# Varying a minibinder against an Xre/MbcA/ParS-like antitoxin protein

Target sequence: MAASFLSTAFDGDGRIAVDAVTDQLHLTRKELAVAAGLSRDAVSKRDRLHAAATQKRLRDVVEIVNHVLPWAGSVQQAFAWYRSQPLPSFGDVTAEDLVKSGRAEDVKTYLDRIGSGGYA

Starting binder sequence: METLEDMFETLAGFAKSVDEARKEFLEAVASGKPAKEAADKLIFLIDSYKSMYRYIEKDIEERL

This is the structural model for those sequences.
């Protein structure tokens, strides 16, 4: 359970290492873009990838998946939770829906509340 | 994870995780150890399995 996913998700400049993330999640860059609410160009073109808004979206996805990982059996299962699990506290939308709506911090707060204190 | 095959592989992964978490939960109970964390993890995985299953059903219906 070491910090392997989160620690490898960033490069030496503190940016999301997109290829490390896609490799671990078993995603294409296009699939990662969809999950983050980004255009394909945003994750394929270097200038677009380095934009602050793009990096924030990717960081949000990575941090949420990492937060779920101790509960899931794999990074792929944590990502499946991210995109498929309805969250009753938010009217049964998914974490992905909330991230795309600019509400990633609400997801992180939710996860903090259900962490070691128990699943609700 | 866009392919149906990938989705079913993930579903199978949840099923395996449920079985493993079930064993851990029952062992904690049998040993008299605190079992709440194990129970919470088991319930999380069961719920995640159900949600992934429904997600796949919806995806199949949308391909028709």
């Amino acid at each position: 359970m070491a910090a392997s996913f989160l620690s490898t998700a960033f490069d030496g400049d503190g940016r999301i290492a997109v290829d490390a993330v896609t490799d671990q999640l078993h995603l294409t860059r296009k699939e990662l873009a969809v999950a983050a609410g980004l255009s394909r160009d945003a994750v394929s073109k270097r200038d677009r990838l380095h934009a602050a808004a793009t990096q924030k979206r990717l960081r949000d996805v990575v941090e949420i998946v990492n937060h779920v990982l101790p509960w899931a059996g794999s990074v792929q299962q944590a990502f499946a939770w991210y995109r498929s699990q309805p969250l009753p506290s938010f009217g049964d939308v998914t974490a992905e829906d909330l991230v795309k709506s600019g509400r990633a911090e609400d997801v992180k707060t939710y996860l903090d509340r259900i962490g070691s204190g128990g699943y609700a | 994870m866009e392919t149906l095959e990938d989705m079913f592989e993930t579903l199978a992964g949840f099923a395996k995780s449920v079985d493993e978490a079930r064993k851990e939960f029952l062992e904690a109970v049998a040993s008299g150890k605190p079992a709440k964390e194990a129970a919470d993890k088991l319930i999380f995985l069961i719920d995640s399995y159900k949600s992934m299953y429904r997600y796949i059903e919806k995806d199949i219906e949308e391909r028709l």

The target is an antitoxin Xre/MbcA/ParS-like toxin-binding domain-containing protein from Pseudomonadota, or possibly one domain of it. All structures and binding outcomes here are predictions, with no laboratory measurements behind them.

The 64-residue binder meets the target with two helices. On helix 1, Thr10, Phe14 and Ser17 gather around target Gln77. On helix 2, Asp40 and Lys41 lie against target Trp71, Phe44 meets a hydrophobic patch, and Ser51 and Tyr55 reach the target stretch from Arg83 to Gln85. In the binder's N-terminal loop, the Glu2 backbone hydrogen-bonds to target Glu31.

Each round makes one replacement in the parent, meaning the best binder so far.

## Round 1: L45F

With L45F, the binder is predicted to underperform the parent by a wide margin. Leu45, on helix 2, only grazes target Trp71 and Ala72, and with phenylalanine no reliable complex emerges. The rigid ring may be too bulky here, and leucine stays.

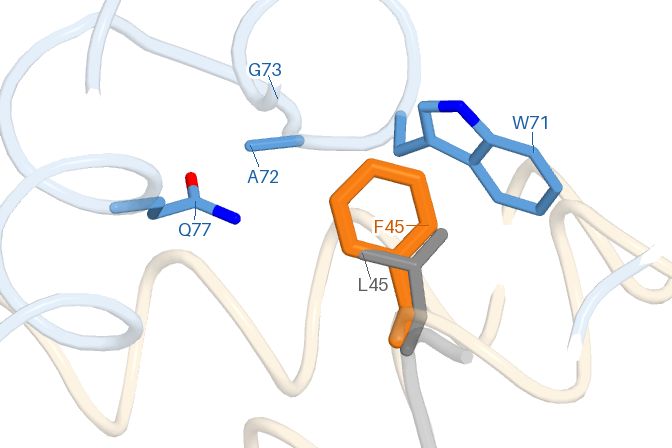
L45F laid onto the parent's pose, with the old side chain gray, the new one orange, and target Trp71, Ala72, Gly73 and Gln77 blue. Throughout, dashed lines are the polar contacts of just the one model drawn; the text goes by what most predictions agree on, which may be fewer bonds.

## Round 2: F14S

For this binder, F14S greatly hinders modelled binding. Phe14 rests against target Gln77 and Ala80, whereas the serine variant cannot be placed with any certainty. A small hydroxyl side chain probably leaves that surface uncovered, so Phe14 is kept.

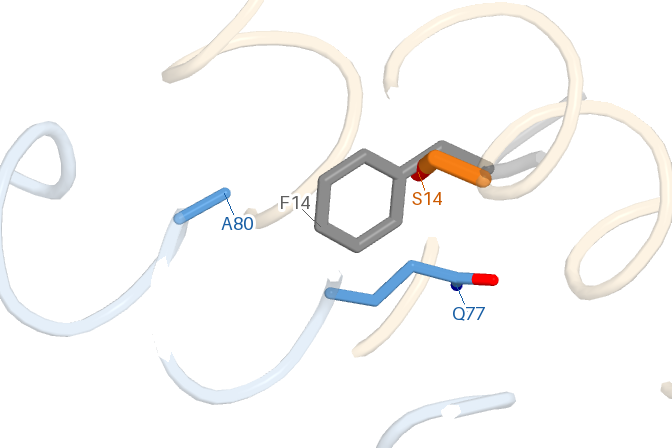
F14S laid onto the parent's pose, beside target Gln77 and Ala80.

## Round 3: L45M

The complex bearing L45M is expected to be much looser than the parent's. Leucine's light contact with target Trp71 and Ala72 gives way to an uncertain binding mode. Since both flexible methionine and rigid phenylalanine fare poorly, leucine's shape may support the binder's own helix packing. Leu45 remains.

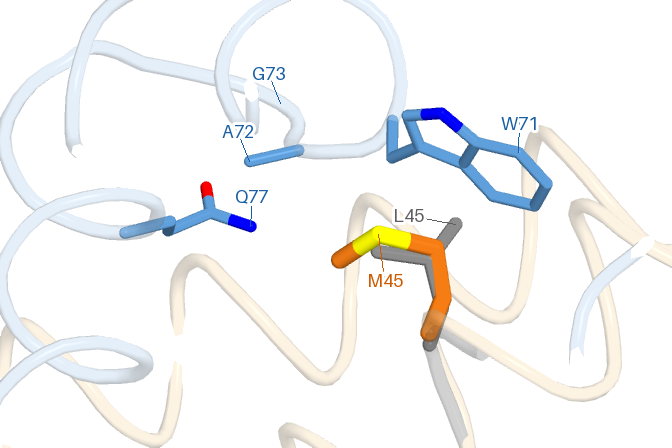
L45M laid onto the parent's pose, near target Trp71 and Ala72.

## Round 4: M52L

Following M52L, the complex shows greatly improved predicted binding. Met52, on helix 2, hardly reaches target Ala80 and Ser84, while leucine settles against Ala80. Binder Asp40 also gains contact with target Tyr119. A branched, less flexible side chain plausibly fits better over alanine's small methyl group. This variant becomes the parent.

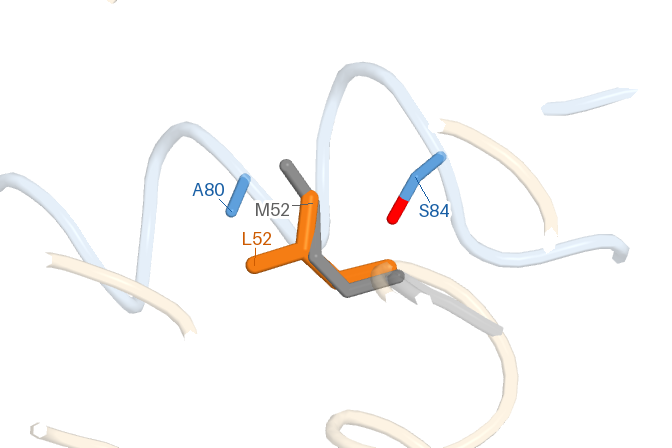
M52L beside target Ala80 and Ser84.

## Round 5: S51G

With S51G, the binder is computed to outperform the parent. Ser51 lies against target Gln85 and hydrogen-bonds to it; glycine merely skims target Ser84, Gln85 and Pro86. Meanwhile, the backbone of binder Gly13 gains a hydrogen bond to target Gln77, perhaps because the binder sits a little differently. S51G is carried forward with M52L.

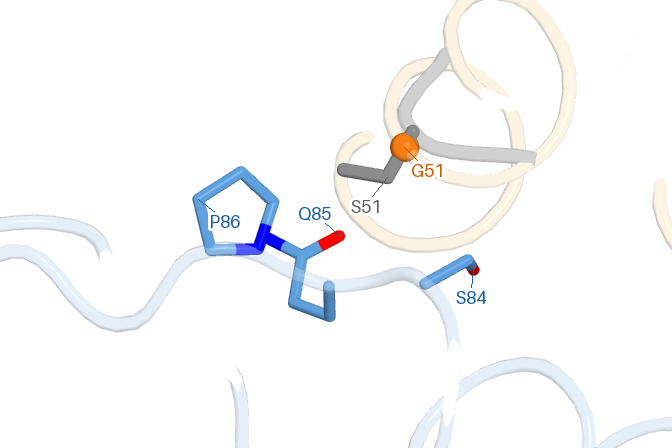
S51G beside target Ser84, Gln85 and Pro86.

## Round 6: S48T

S48T strongly hinders predicted binding. Ser48, on helix 2, just brushes target Trp81 and Gln85, while threonine presses against Trp81. Binder Met1 loses contact with target Ala80, and binder Glu2 is no longer close to target Glu31. The added methyl group may push the partners out of register, so more contact need not mean a better fit. Ser48 stays.

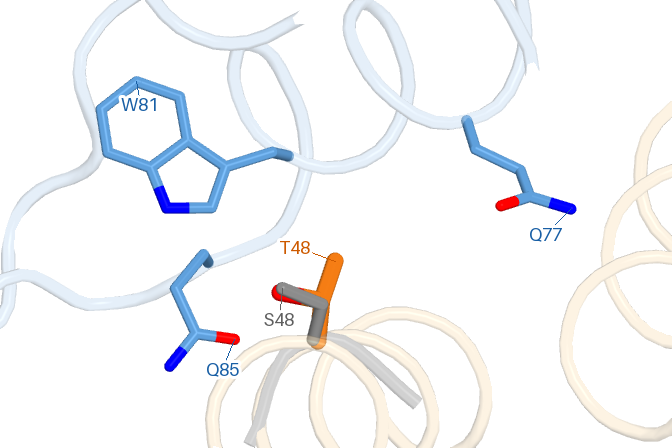
S48T near target Gln77, Trp81 and Gln85.

## Round 7: G51N

The complex bearing G51N is expected to be about as tight as the parent's. Unlike glycine, asparagine hydrogen-bonds to target Gln85 and lies against it and Pro86. However, binder Ile43, Phe44 and Asp47 lose their contacts with target Tyr119. The gain and loss may cancel, and Gly51 is kept.

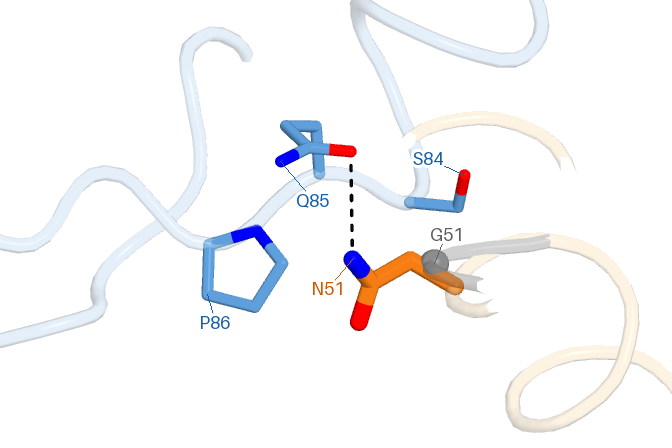
G51N beside target Ser84, Gln85 and Pro86.

## Round 8: G13N

Following G13N, modelled binding is severely impaired. Gly13, on helix 1, hydrogen-bonds through its backbone to target Gln77, but the asparagine variant finds no dependable placement. Having no side chain probably lets glycine admit the target's amide up close. Gly13 remains.

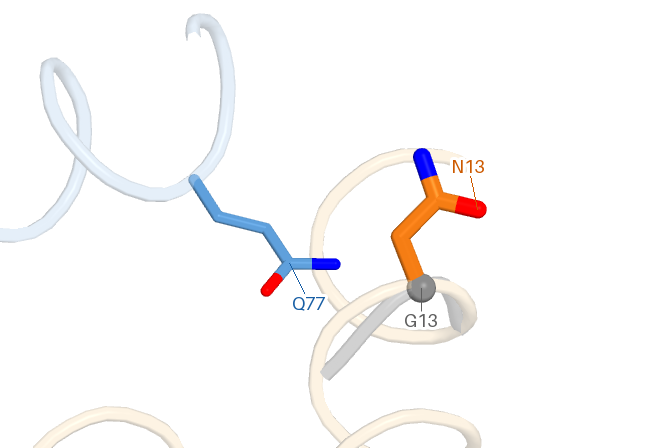
G13N laid onto the parent's pose, beside target Gln77.

## Round 9: E2S

With E2S, the binder is predicted to perform like the parent. Glu2 lies against target Glu31, bringing negative charges together. Serine removes that pairing and only brushes target His26 and Glu31, while binder Met1 loses contact with target Ala80. Reduced repulsion may be offset by reduced packing, and the parent is unchanged.

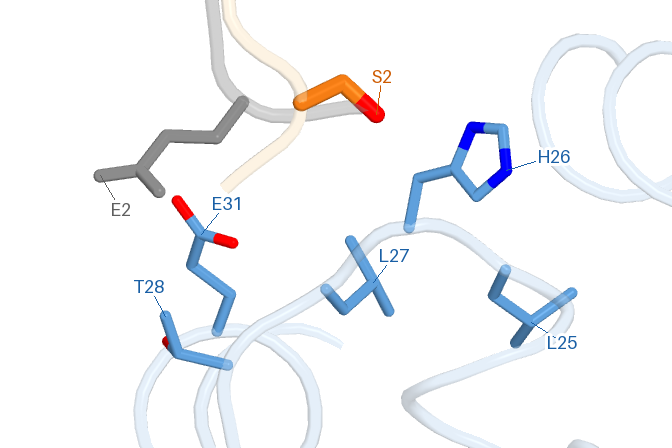
E2S near target His26, Leu27 and Glu31.

## Round 10: Y55H

For this binder, Y55H hinders computed binding. Tyr55, on helix 2, spans target Arg83 and Ser84, whereas histidine retains only Ser84. The larger ring probably offers a better surface for arginine's long side chain, and tyrosine is kept.

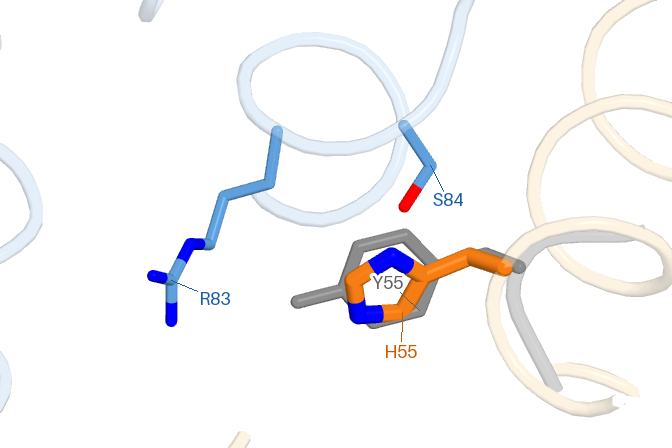
Y55H beside target Arg83 and Ser84.

## Round 11: F44Y

The complex bearing F44Y is predicted to be far looser than the parent's. Phe44 nestles among target Val68, Trp71, Trp81 and Tyr119; with tyrosine, no trustworthy arrangement appears. Burying a hydroxyl without a hydrogen-bond partner is costly, and this greasy patch may also lack room for it. Phe44 stays.

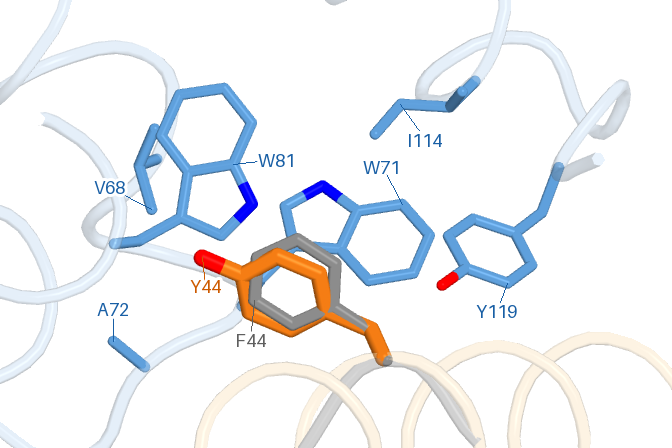
F44Y laid onto the parent's pose, among target Val68, Trp71, Trp81 and Tyr119.

## Round 12: S48M

Following S48M, the complex shows sharply impaired predicted binding. Serine sits lightly by target Trp81 and Gln85, while methionine leaves the binder's position unresolved. Together with the threonine result, this suggests a space that admits only a very small residue. Ser48 is retained.

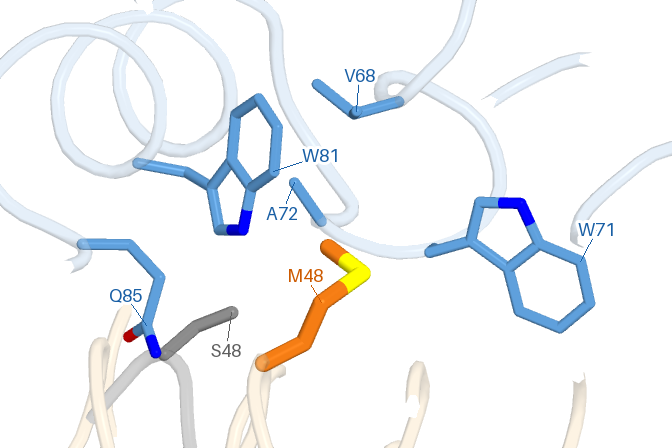
S48M near target Trp71, Trp81 and Gln85.

## Round 13: F14Q

With F14Q, the binder is expected to fall far short of the parent. The ring's contacts with target Gln77 and Ala80 give way to an ill-defined complex. Glutamine is longer than serine, but reach alone apparently cannot replace a broad nonpolar face. Phe14 remains.

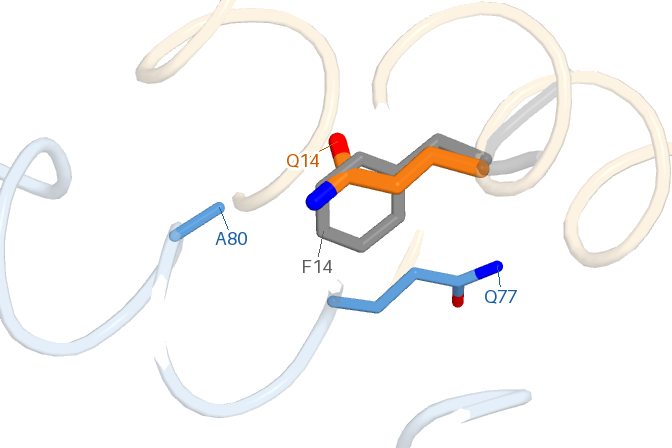
F14Q laid onto the parent's pose, beside target Gln77 and Ala80.

## Round 14: F14N

F14N greatly hinders modelled binding. Where phenylalanine covers target Gln77 and Ala80, asparagine yields no convincing interface. All the polar replacements tried here behave alike, suggesting a need for hydrophobic bulk, though not proving that it must be aromatic. The parent stands.

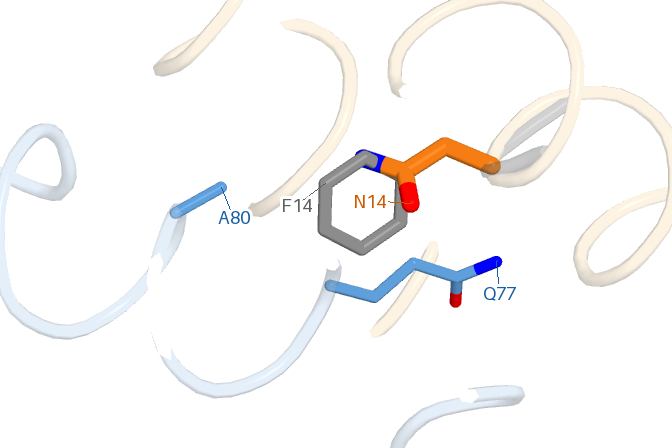
F14N laid onto the parent's pose, beside target Gln77 and Ala80.

## Round 15: F44M

The complex bearing F44M is computed to be much looser than the parent's. Phenylalanine's fit against target Val68, Trp71, Trp81 and Tyr119 has no reliable counterpart with methionine. Taken with F44Y, this implies that the patch prefers a side chain both flat and nonpolar. Phe44 is kept.

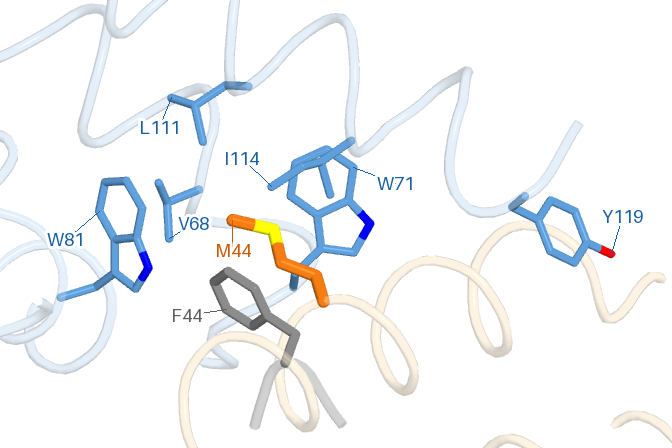
F44M among target Val68, Trp71, Trp81 and Tyr119.

## Round 16: E2G

Following E2G, the complex shows improved predicted binding. Glycine removes the negative charge beside target Glu31 and only skims that residue, His26 and Leu27. Binder Met1 gains contact with target Arg83. Serine removes the same charge without benefit, so glycine's small size or backbone freedom probably contributes. E2G joins the parent.

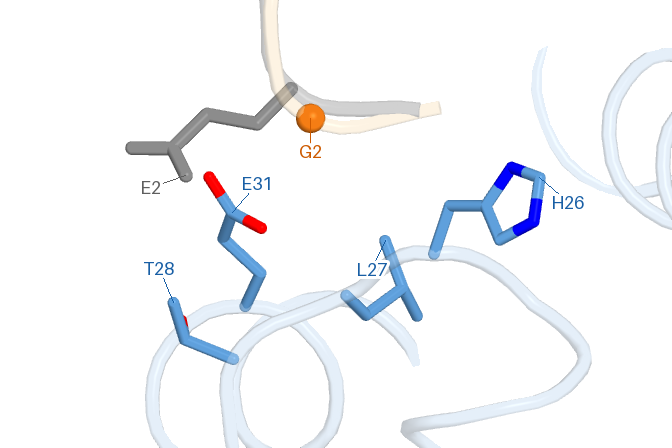
E2G near target His26, Leu27, Thr28 and Glu31.

## Round 17: G13T

With G13T, the binder is predicted to underperform the parent severely. Glycine's backbone hydrogen bond to target Gln77 gives way to a complex with no settled geometry. Like asparagine, branched threonine probably obstructs the close approach of helix 1. Gly13 stays.

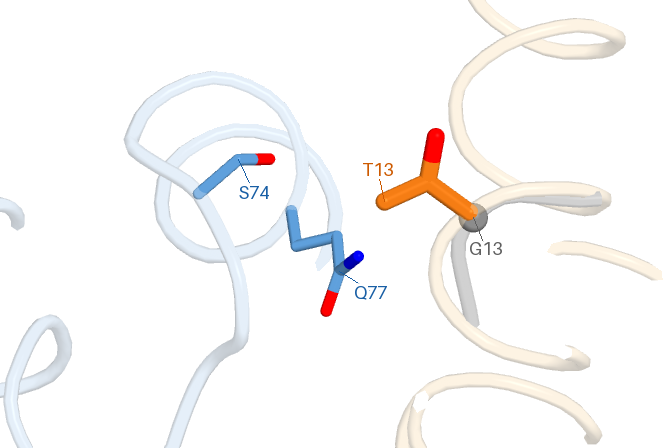
G13T laid onto the parent's pose, near target Ser74 and Gln77.

## Round 18: M1S

For this binder, M1S is roughly neutral for predicted binding. Met1 shares a backbone hydrogen bond with target Leu25 and lies against target Phe79, Ala80 and Arg83. Serine only grazes target Leu27, Glu31 and Arg83, but the backbone of binder Gly2 gains a hydrogen bond to Glu31. The loop may compensate by rearranging, and Met1 is kept.

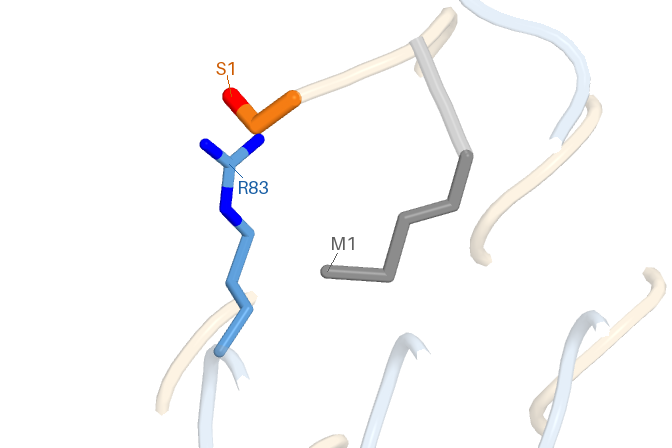
M1S near target Arg83, with the parent laid onto the variant's pose.

## The resulting design

The best design overall carries E2G, S51G and M52L. It is predicted to bind far better than the starting binder, and its modelled interface is well defined.

Final binder sequence: MGTLEDMFETLAGFAKSVDEARKEFLEAVASGKPAKEAADKLIFLIDSYKGLYRYIEKDIEERL

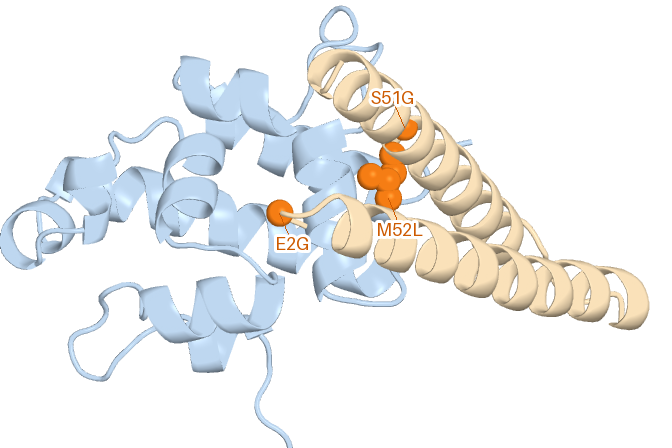
The whole final complex, with the target pale blue, the binder pale orange and the side chains that differ from the start as orange spheres.

## What this target wants from a binder

The predictions favor an interface built on closely fitted hydrophobic and aromatic side chains. Binder Phe44 fills the target patch of Val68, Trp71, Trp81 and Tyr119, while binder Phe14 and Leu52 cover target Ala80. Binder Tyr55 suits target Arg83 and Ser84 better than histidine does, and Leu45 is preferred despite little direct contact. Around these, the binder's Gly13 backbone and Ser17 hydrogen-bond to target Gln77, and binder Asp40 and Asp47 engage the target's C-terminus, although Ser17 and these aspartates are not varied.

The predictions also favor small residues where the partners seem to approach closely: glycine at binder position 13 and serine at 48. Glycine does best at position 2, position 51 accepts glycine or asparagine, and position 1 accepts methionine or serine. They argue against polar replacements at 14, added bulk at 13 or 48, tyrosine or methionine at 44, and phenylalanine or methionine at 45.